# A nanobody against a Shewanella DUF4377 protein

How can a binder cover exposed hydrophobic side chains without stranding the charged groups between them? That was the problem posed by this site on a DUF4377 domain-containing protein from Shewanella, where a surface made largely of strands mixed aliphatic and aromatic residues with acidic ones. All structures and binding outcomes described here were predicted by computer, not measured.

Target sequence: MRLTLFSILAMFILFGCNSDSAEVDDCPIVTEPVIISAVTVKFHDANSQPLNVCDGIVTISRDGYHEVFYGSSYSNCESMYSLSGGYDFTSHNVLVEKAGYEFQEFDNIVPVETKCGYETFELNVFLEEY

Starting nanobody: QVQLVESGGRLVQTGGSLRLSCAASGDTFGIAQMGWFRQAPGKEREFVAAIFWVIGIPYYADSVAGRFTISRDNAKNTVALQMNSLKPEDTAIYYCAAVVLSSGGRATRYWGQGTQVTVSS

Structure prediction before any mutation:
């Protein structure tokens, strides 16, 4: 009975439960390094309307470290509504700033862990005017 | 861990000018912004002007745009507010404010004690 079709199914269950899963084998093969951002910040006003990033500033920080990303560094900032940054896939604090708006801060922003590695955390921000 | 000290508030006549100054001391390494808010009697505290510290870009409330100018001195950790064409409605306590990143990565807003500006008619 256990050496029949049910034994084959039990063997798959044991392998899946104890060690490697089939999902690891389904991951894309990467032949060259790909650098992805830990966080993407999407800018909105209080009415959920997209805001361009031209005067947007995103600060991504953790213990003893921070990186600052300026929308003004992009020549096409008027047609951009998000800023991306961070290359460390640990917990981050994210400070979001835009001229004329109150700043917002988000704690414990952690990139999404999948069986194939990490994916960018998408942070939707709704800024309130002064 | 950050202290803000304002100076320069006084009585001035309508149409006059005044310069406020604010010095930051303490753990000032992570200053992200500095600026000014004001509170008139019986009103809520309102934004006046701020400057993004590293890149030096100022921004203003509509009510003061074109009349007030904010500037910074990074070496002295000071911000100044030049107020021109003053009106009676500019009468308020002016508070210096700073947004500062701590070594733990948390942003905190700090406030000064305020300096009184009075514009007489």

Residues are numbered sequentially along each chain, not by an antibody scheme. Each step mutated the best design so far, called the baseline, and was compared with it.

## CDR1 beside the target's L95 and E97

Step 1 made A32H in the binder's CDR1, where the alanine only grazed the target's L95 and E97. Following A32H, the target was predicted to be bound far better, and the variant became the baseline. The histidine lay against the target's T59 and L95 and hydrogen-bonded to E97. A polar ring probably suited this mixed patch because it could both cover nonpolar surface and satisfy a carboxylate. Elsewhere, the binder's R109 gained a hydrogen bond to the target's Y130.

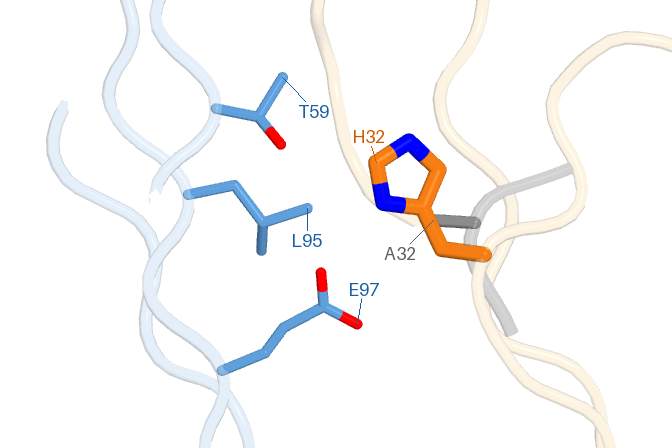
A32H near the target's T59, L95 and E97, with the old side chain in gray, the new one in orange and target residues in blue. Only one of the repeated predictions is pictured each time, with dashes for its possible hydrogen bonds; the discussion ignores those that don't recur across predictions.

## CDR2 and CDR3 around the target's F103, D107 and Y130

Step 2 combined Y59E + R106D. In CDR2, Y59 rested on the target's A99, G100 and Y130, while R106 in CDR3 formed a salt bridge with the target's D107. The pair fell far short of the baseline in predicted binding and was dropped. No reliable complex emerged. Losing the ring could have hurt, as could setting one aspartate opposite another, but the two effects could not be separated.

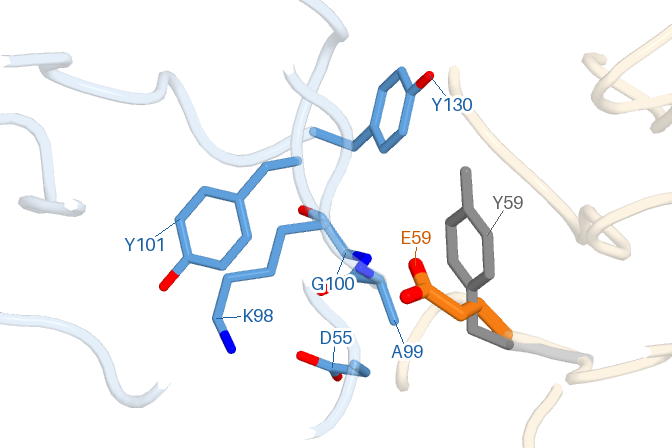
Y59E laid onto the earlier design's pose, near the target's A99, G100 and Y130.

Step 3 tested R109G in CDR3, where the arginine leaned on the target's F103 and hydrogen-bonded to Y130. With glycine installed, the nanobody was modelled as a far inferior binder, and arginine stayed. The variant's position on the target was uncertain. Removing the side chain presumably forfeited both interactions and may also have loosened the loop.

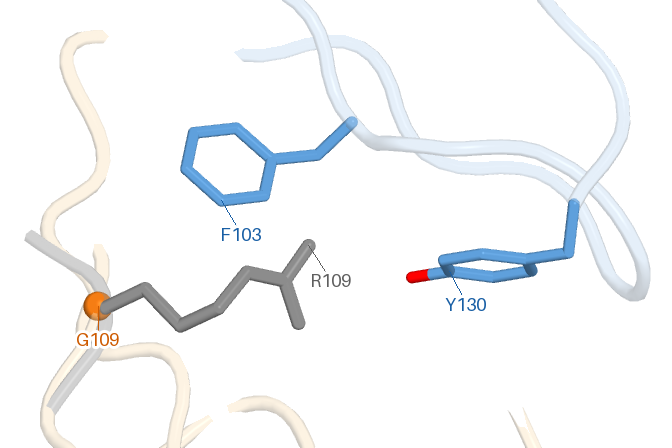
R109G laid onto the earlier design's pose, beside the target's F103 and Y130.

Step 4 replaced the same arginine, with its contacts to the target's F103 and Y130, through R109K. The variant's predicted affinity sank far below the baseline, and it was set aside. Again there was no dependable pose. Because lysine kept the positive charge, the likely requirement was arginine's reach and its flat guanidinium group, which can lie against a ring while donating hydrogen bonds.

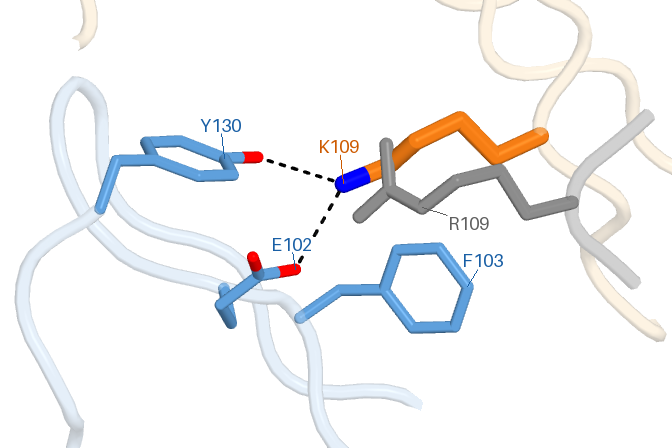
R109K beside the target's E102, F103 and Y130.

## CDR1 and CDR3 along the target's strands

Step 5 made H32R, replacing the histidine that contacted the target's T59 and L95 and hydrogen-bonded to E97. Once arginine was in place, the binder was expected to hold the target more tightly, and this became the baseline. Yet R32 only brushed L95 and E97, so direct contacts did not explain the gain. A positive charge near E97, on an acidic target, may have helped at longer range.

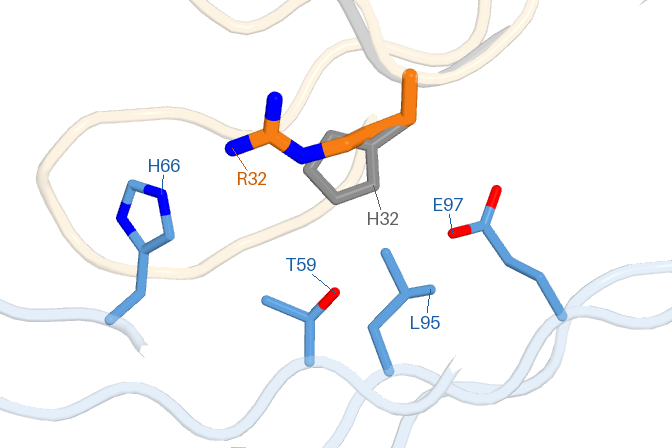
H32R among the target's T59, H66, L95 and E97.

Step 6 introduced G104S in CDR3, where the glycine made only glancing contact with the target's N93. Applied to the baseline, it was computed to be roughly neutral for binding and was not kept. S104 formed a backbone hydrogen bond to N93. That bond may simply have replaced one to water, leaving little net benefit.

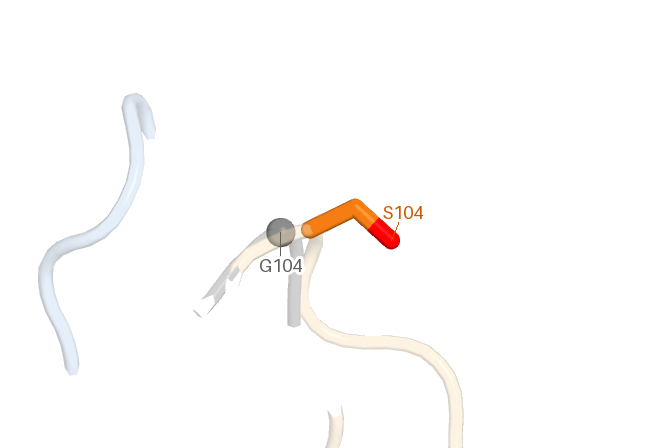
G104S, with no target residue close enough to be drawn.

Step 7 tried A107P in CDR3. The alanine sat against the target's L95 and F103 and made a backbone hydrogen bond to E105. After the mutation, the target was predicted to be bound less well, so alanine remained. Proline still touched L95, F103 and E105, but the hydrogen bond was gone. Its lack of a backbone NH to donate was the likely cause.

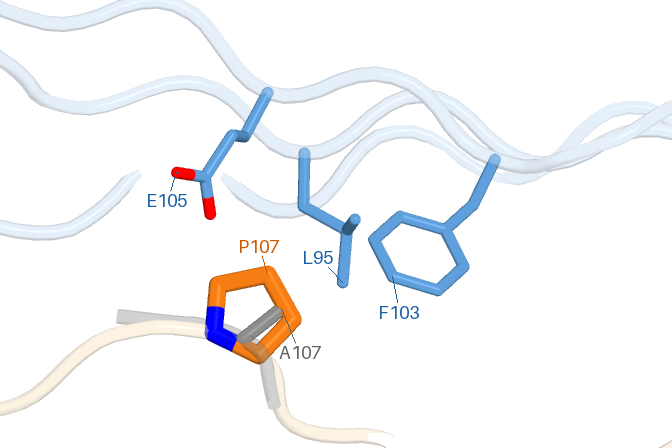
A107P beside the target's L95, F103 and E105.

Step 8 paired F29S + R32H in CDR1. F29 had no consistent contact with the target, and R32 lightly touched the target's L95 and E97. The pair greatly underperformed the baseline in the predictions and was discarded. S29 made no consistent contact either, while H32 hydrogen-bonded to E97 without its earlier packing against T59 and L95. Restoring histidine alone would only have undone the more moderate gain of step 5, so F29S probably added to the loss. The phenylalanine may have supported the loop from within.

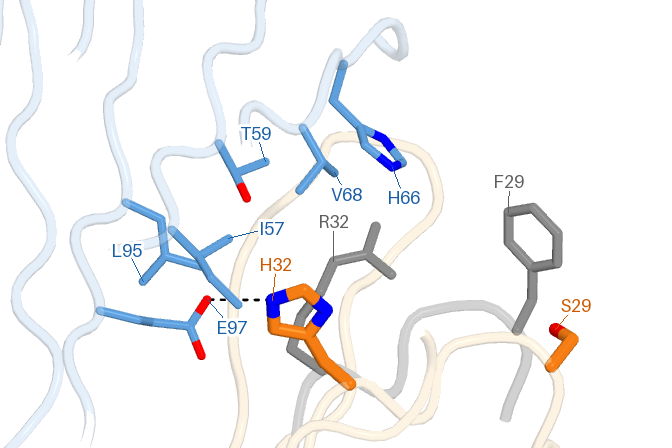
F29S + R32H, with target residues including T59, L95 and E97.

## CDR2 over the target's A99 and G100

Step 9 made Y59M, replacing the tyrosine that covered the target's A99, G100 and Y130. With methionine installed, the design was predicted to be a much poorer binder, and tyrosine stayed. M59 retained contact with A99 and G100 but lost Y130. A narrow, flexible chain apparently could not span the patch as a ring did.

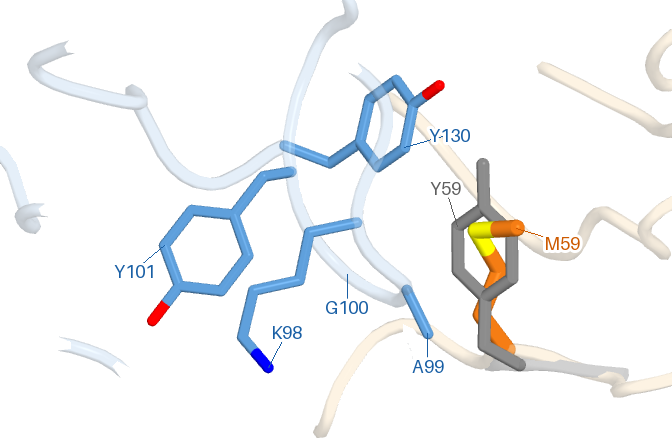
Y59M near the target's A99, G100 and Y130.

Step 10 combined Y59R + A107L. The binder's Y59 lay over the target's A99, G100 and Y130, and its A107 met L95 and F103, with a backbone hydrogen bond to E105. Expected affinity dropped far below the baseline, and neither mutation was kept. The complex could not be modelled with confidence. Arginine may have been a poor substitute for the ring, or leucine too large for alanine's space, or both.

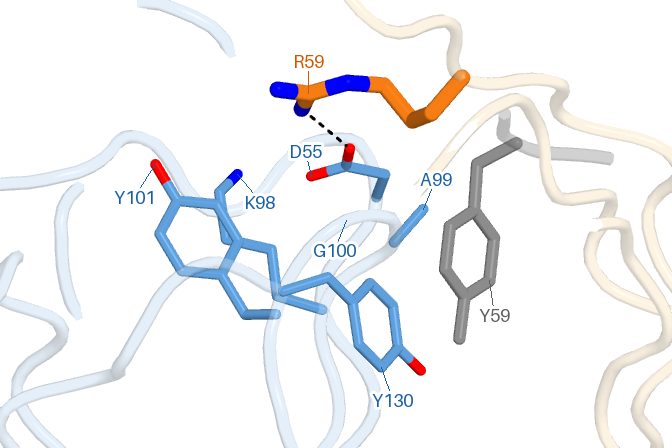
Y59R near the target's A99, G100 and Y130.

Step 11 tested F52Y + A107F. F52 in CDR2 was surrounded by the target's I57, E97, K98 and A99, while the binder's A107 again had its contacts to L95, F103 and E105. With both mutations, the binder was predicted to hold the target much more loosely, so the baseline stood. No trustworthy pose was found. Each mutation added bulk at an established contact, which suggested crowding, though neither was tested alone.

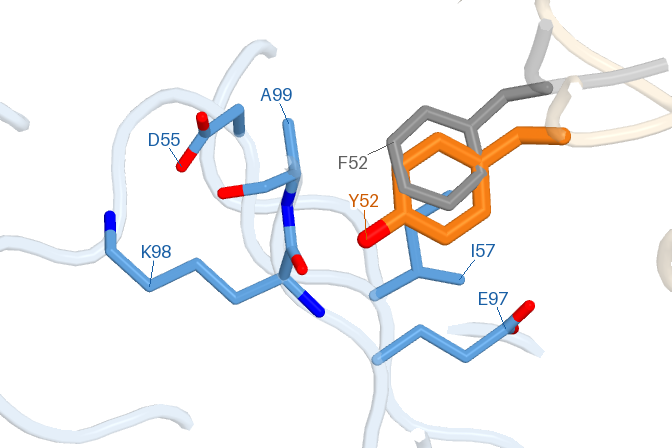
F52Y among the target's D55, I57, E97, K98 and A99.

Step 12 applied Y59I to the tyrosine lying on the target's A99, G100 and Y130. The mutation strongly disfavored binding in the model and was rejected. It left no well-defined complex. Together with the methionine result, this implied that hydrophobicity was not enough, since short, branched isoleucine offered no broad, flat face.

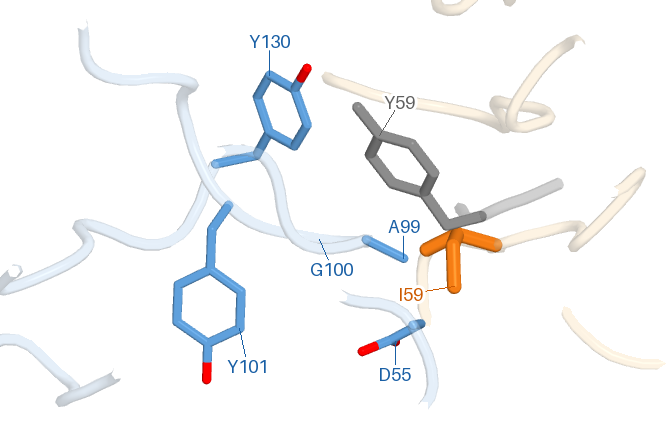
Y59I near the target's A99, G100 and Y130.

Step 13 joined P58A + Y59F. The binder's P58 had no lasting contact with the target, and its Y59 rested on A99, G100 and Y130. Following these mutations, the target was predicted to be bound better, and both entered the baseline. A58 had no lasting contact either, while F59 preserved the tyrosine's contacts, suggesting that the hydroxyl was dispensable. Nearby, the binder's I55 gained contact with the target's I57, and the binder's I57 with the target's D55. Removing the proline may have let CDR2 settle closer, but the credit could not be assigned to either mutation alone.

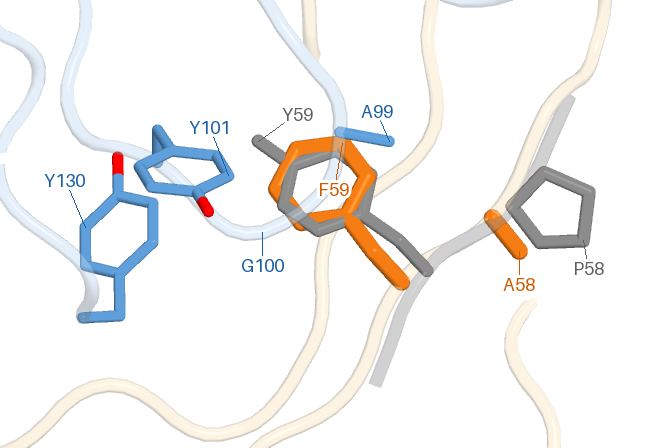
P58A + Y59F, with the target's A99, G100, Y101 and Y130.

## Contacts to the target's Y130 and E97

Step 14 repeated R109G on the new baseline, where the arginine still lay against the target's F103 and hydrogen-bonded to Y130. The variant trailed far behind in computed binding and was dropped. As in step 3, it could not be placed reliably. The CDR2 changes apparently had not relieved the dependence on this arginine.

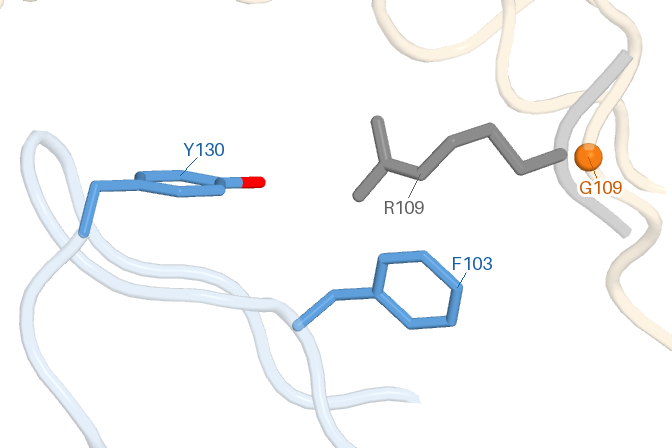
R109G laid onto the preceding design's pose, beside the target's F103 and Y130.

Step 15 made F59L, replacing the phenylalanine that covered the target's A99, G100 and Y130. With leucine installed, the nanobody was expected to be a far weaker binder, so phenylalanine remained. Its pose was uncertain. Like methionine and isoleucine, leucine probably lacked the shape to cover this patch.

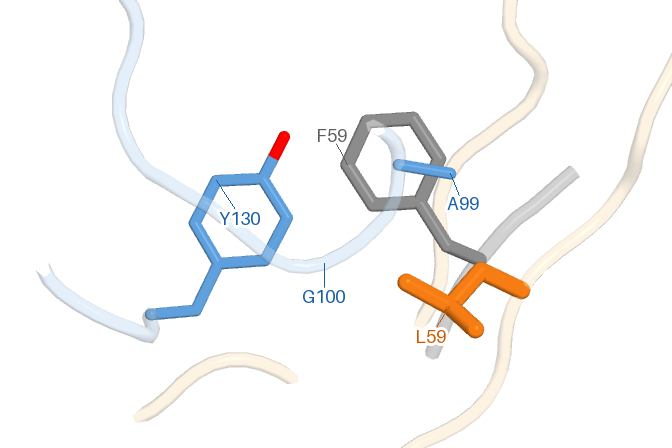
F59L beside the target's A99, G100 and Y130.

Step 16 tried R32Y, where the arginine skimmed the target's T59, V68, L95 and E97. Predicted affinity fell far below the baseline, and arginine was retained. No convincing complex formed in the model. Histidine had fitted here, so a ring as such was probably not the obstacle. Tyrosine may have been too long for so rigid a side chain, and it could offer E97 no positive charge.

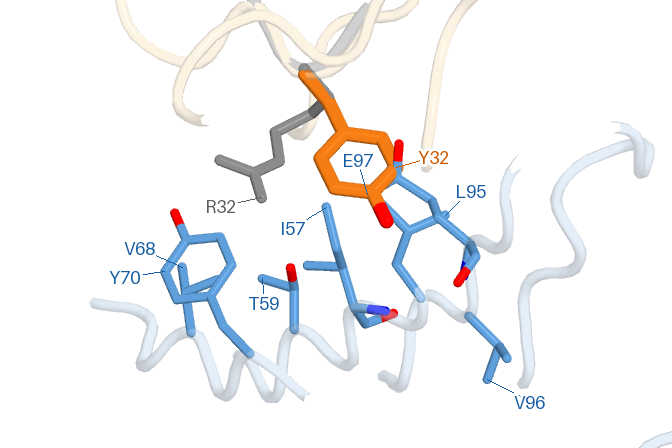
R32Y laid onto the earlier design's pose, near target residues including T59, V68, L95 and E97.

## The interface as a whole

The best design came from step 13 and differed from the start by A32R + P58A + Y59F. It was predicted to bind far better than the starting nanobody, with a confidently modelled interface.

Final nanobody: QVQLVESGGRLVQTGGSLRLSCAASGDTFGIRQMGWFRQAPGKEREFVAAIFWVIGIAFYADSVAGRFTISRDNAKNTVALQMNSLKPEDTAIYYCAAVVLSSGGRATRYWGQGTQVTVSS

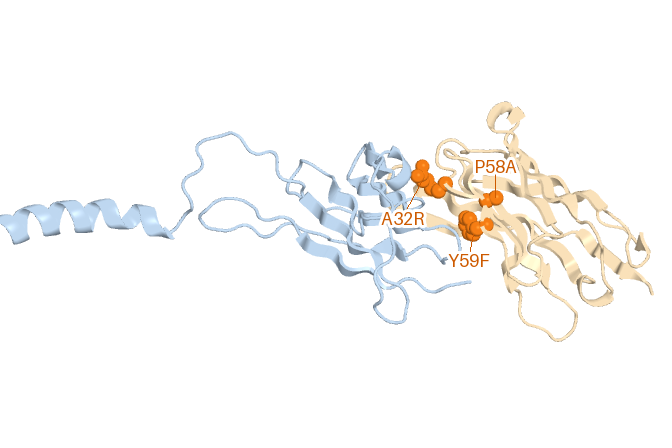
The final complex, with the target in pale blue, the binder in pale orange and the side chains that differ from the start as orange spheres.

The predictions favored an aromatic ring at binder position 59, over the target's A99, G100 and Y130, and arginine at 109, meeting F103 and Y130. The framework's F37 and F47 also lay against Y130. At binder position 32, near the target's E97, they favored a hydrogen-bond donor able to carry positive charge, arginine over histidine. Alanine suited binder position 107, where it preserved the backbone hydrogen bond to the target's E105.

The binder's F29, F52 and R106, the last paired with the target's D107, were changed only alongside other residues, so the case for keeping them was less direct. The same caution applied to choosing alanine at 58. Its Q33, hydrogen-bonded to the target's E97, and its V54, I55, I57, V99 and L101 made further contacts that went untested. Within the binder, the predictions argued against nonaromatic residues at 59, glycine or lysine at 109, tyrosine at 32 and proline at 107, and gave no support to extra bulk at 52 or 107.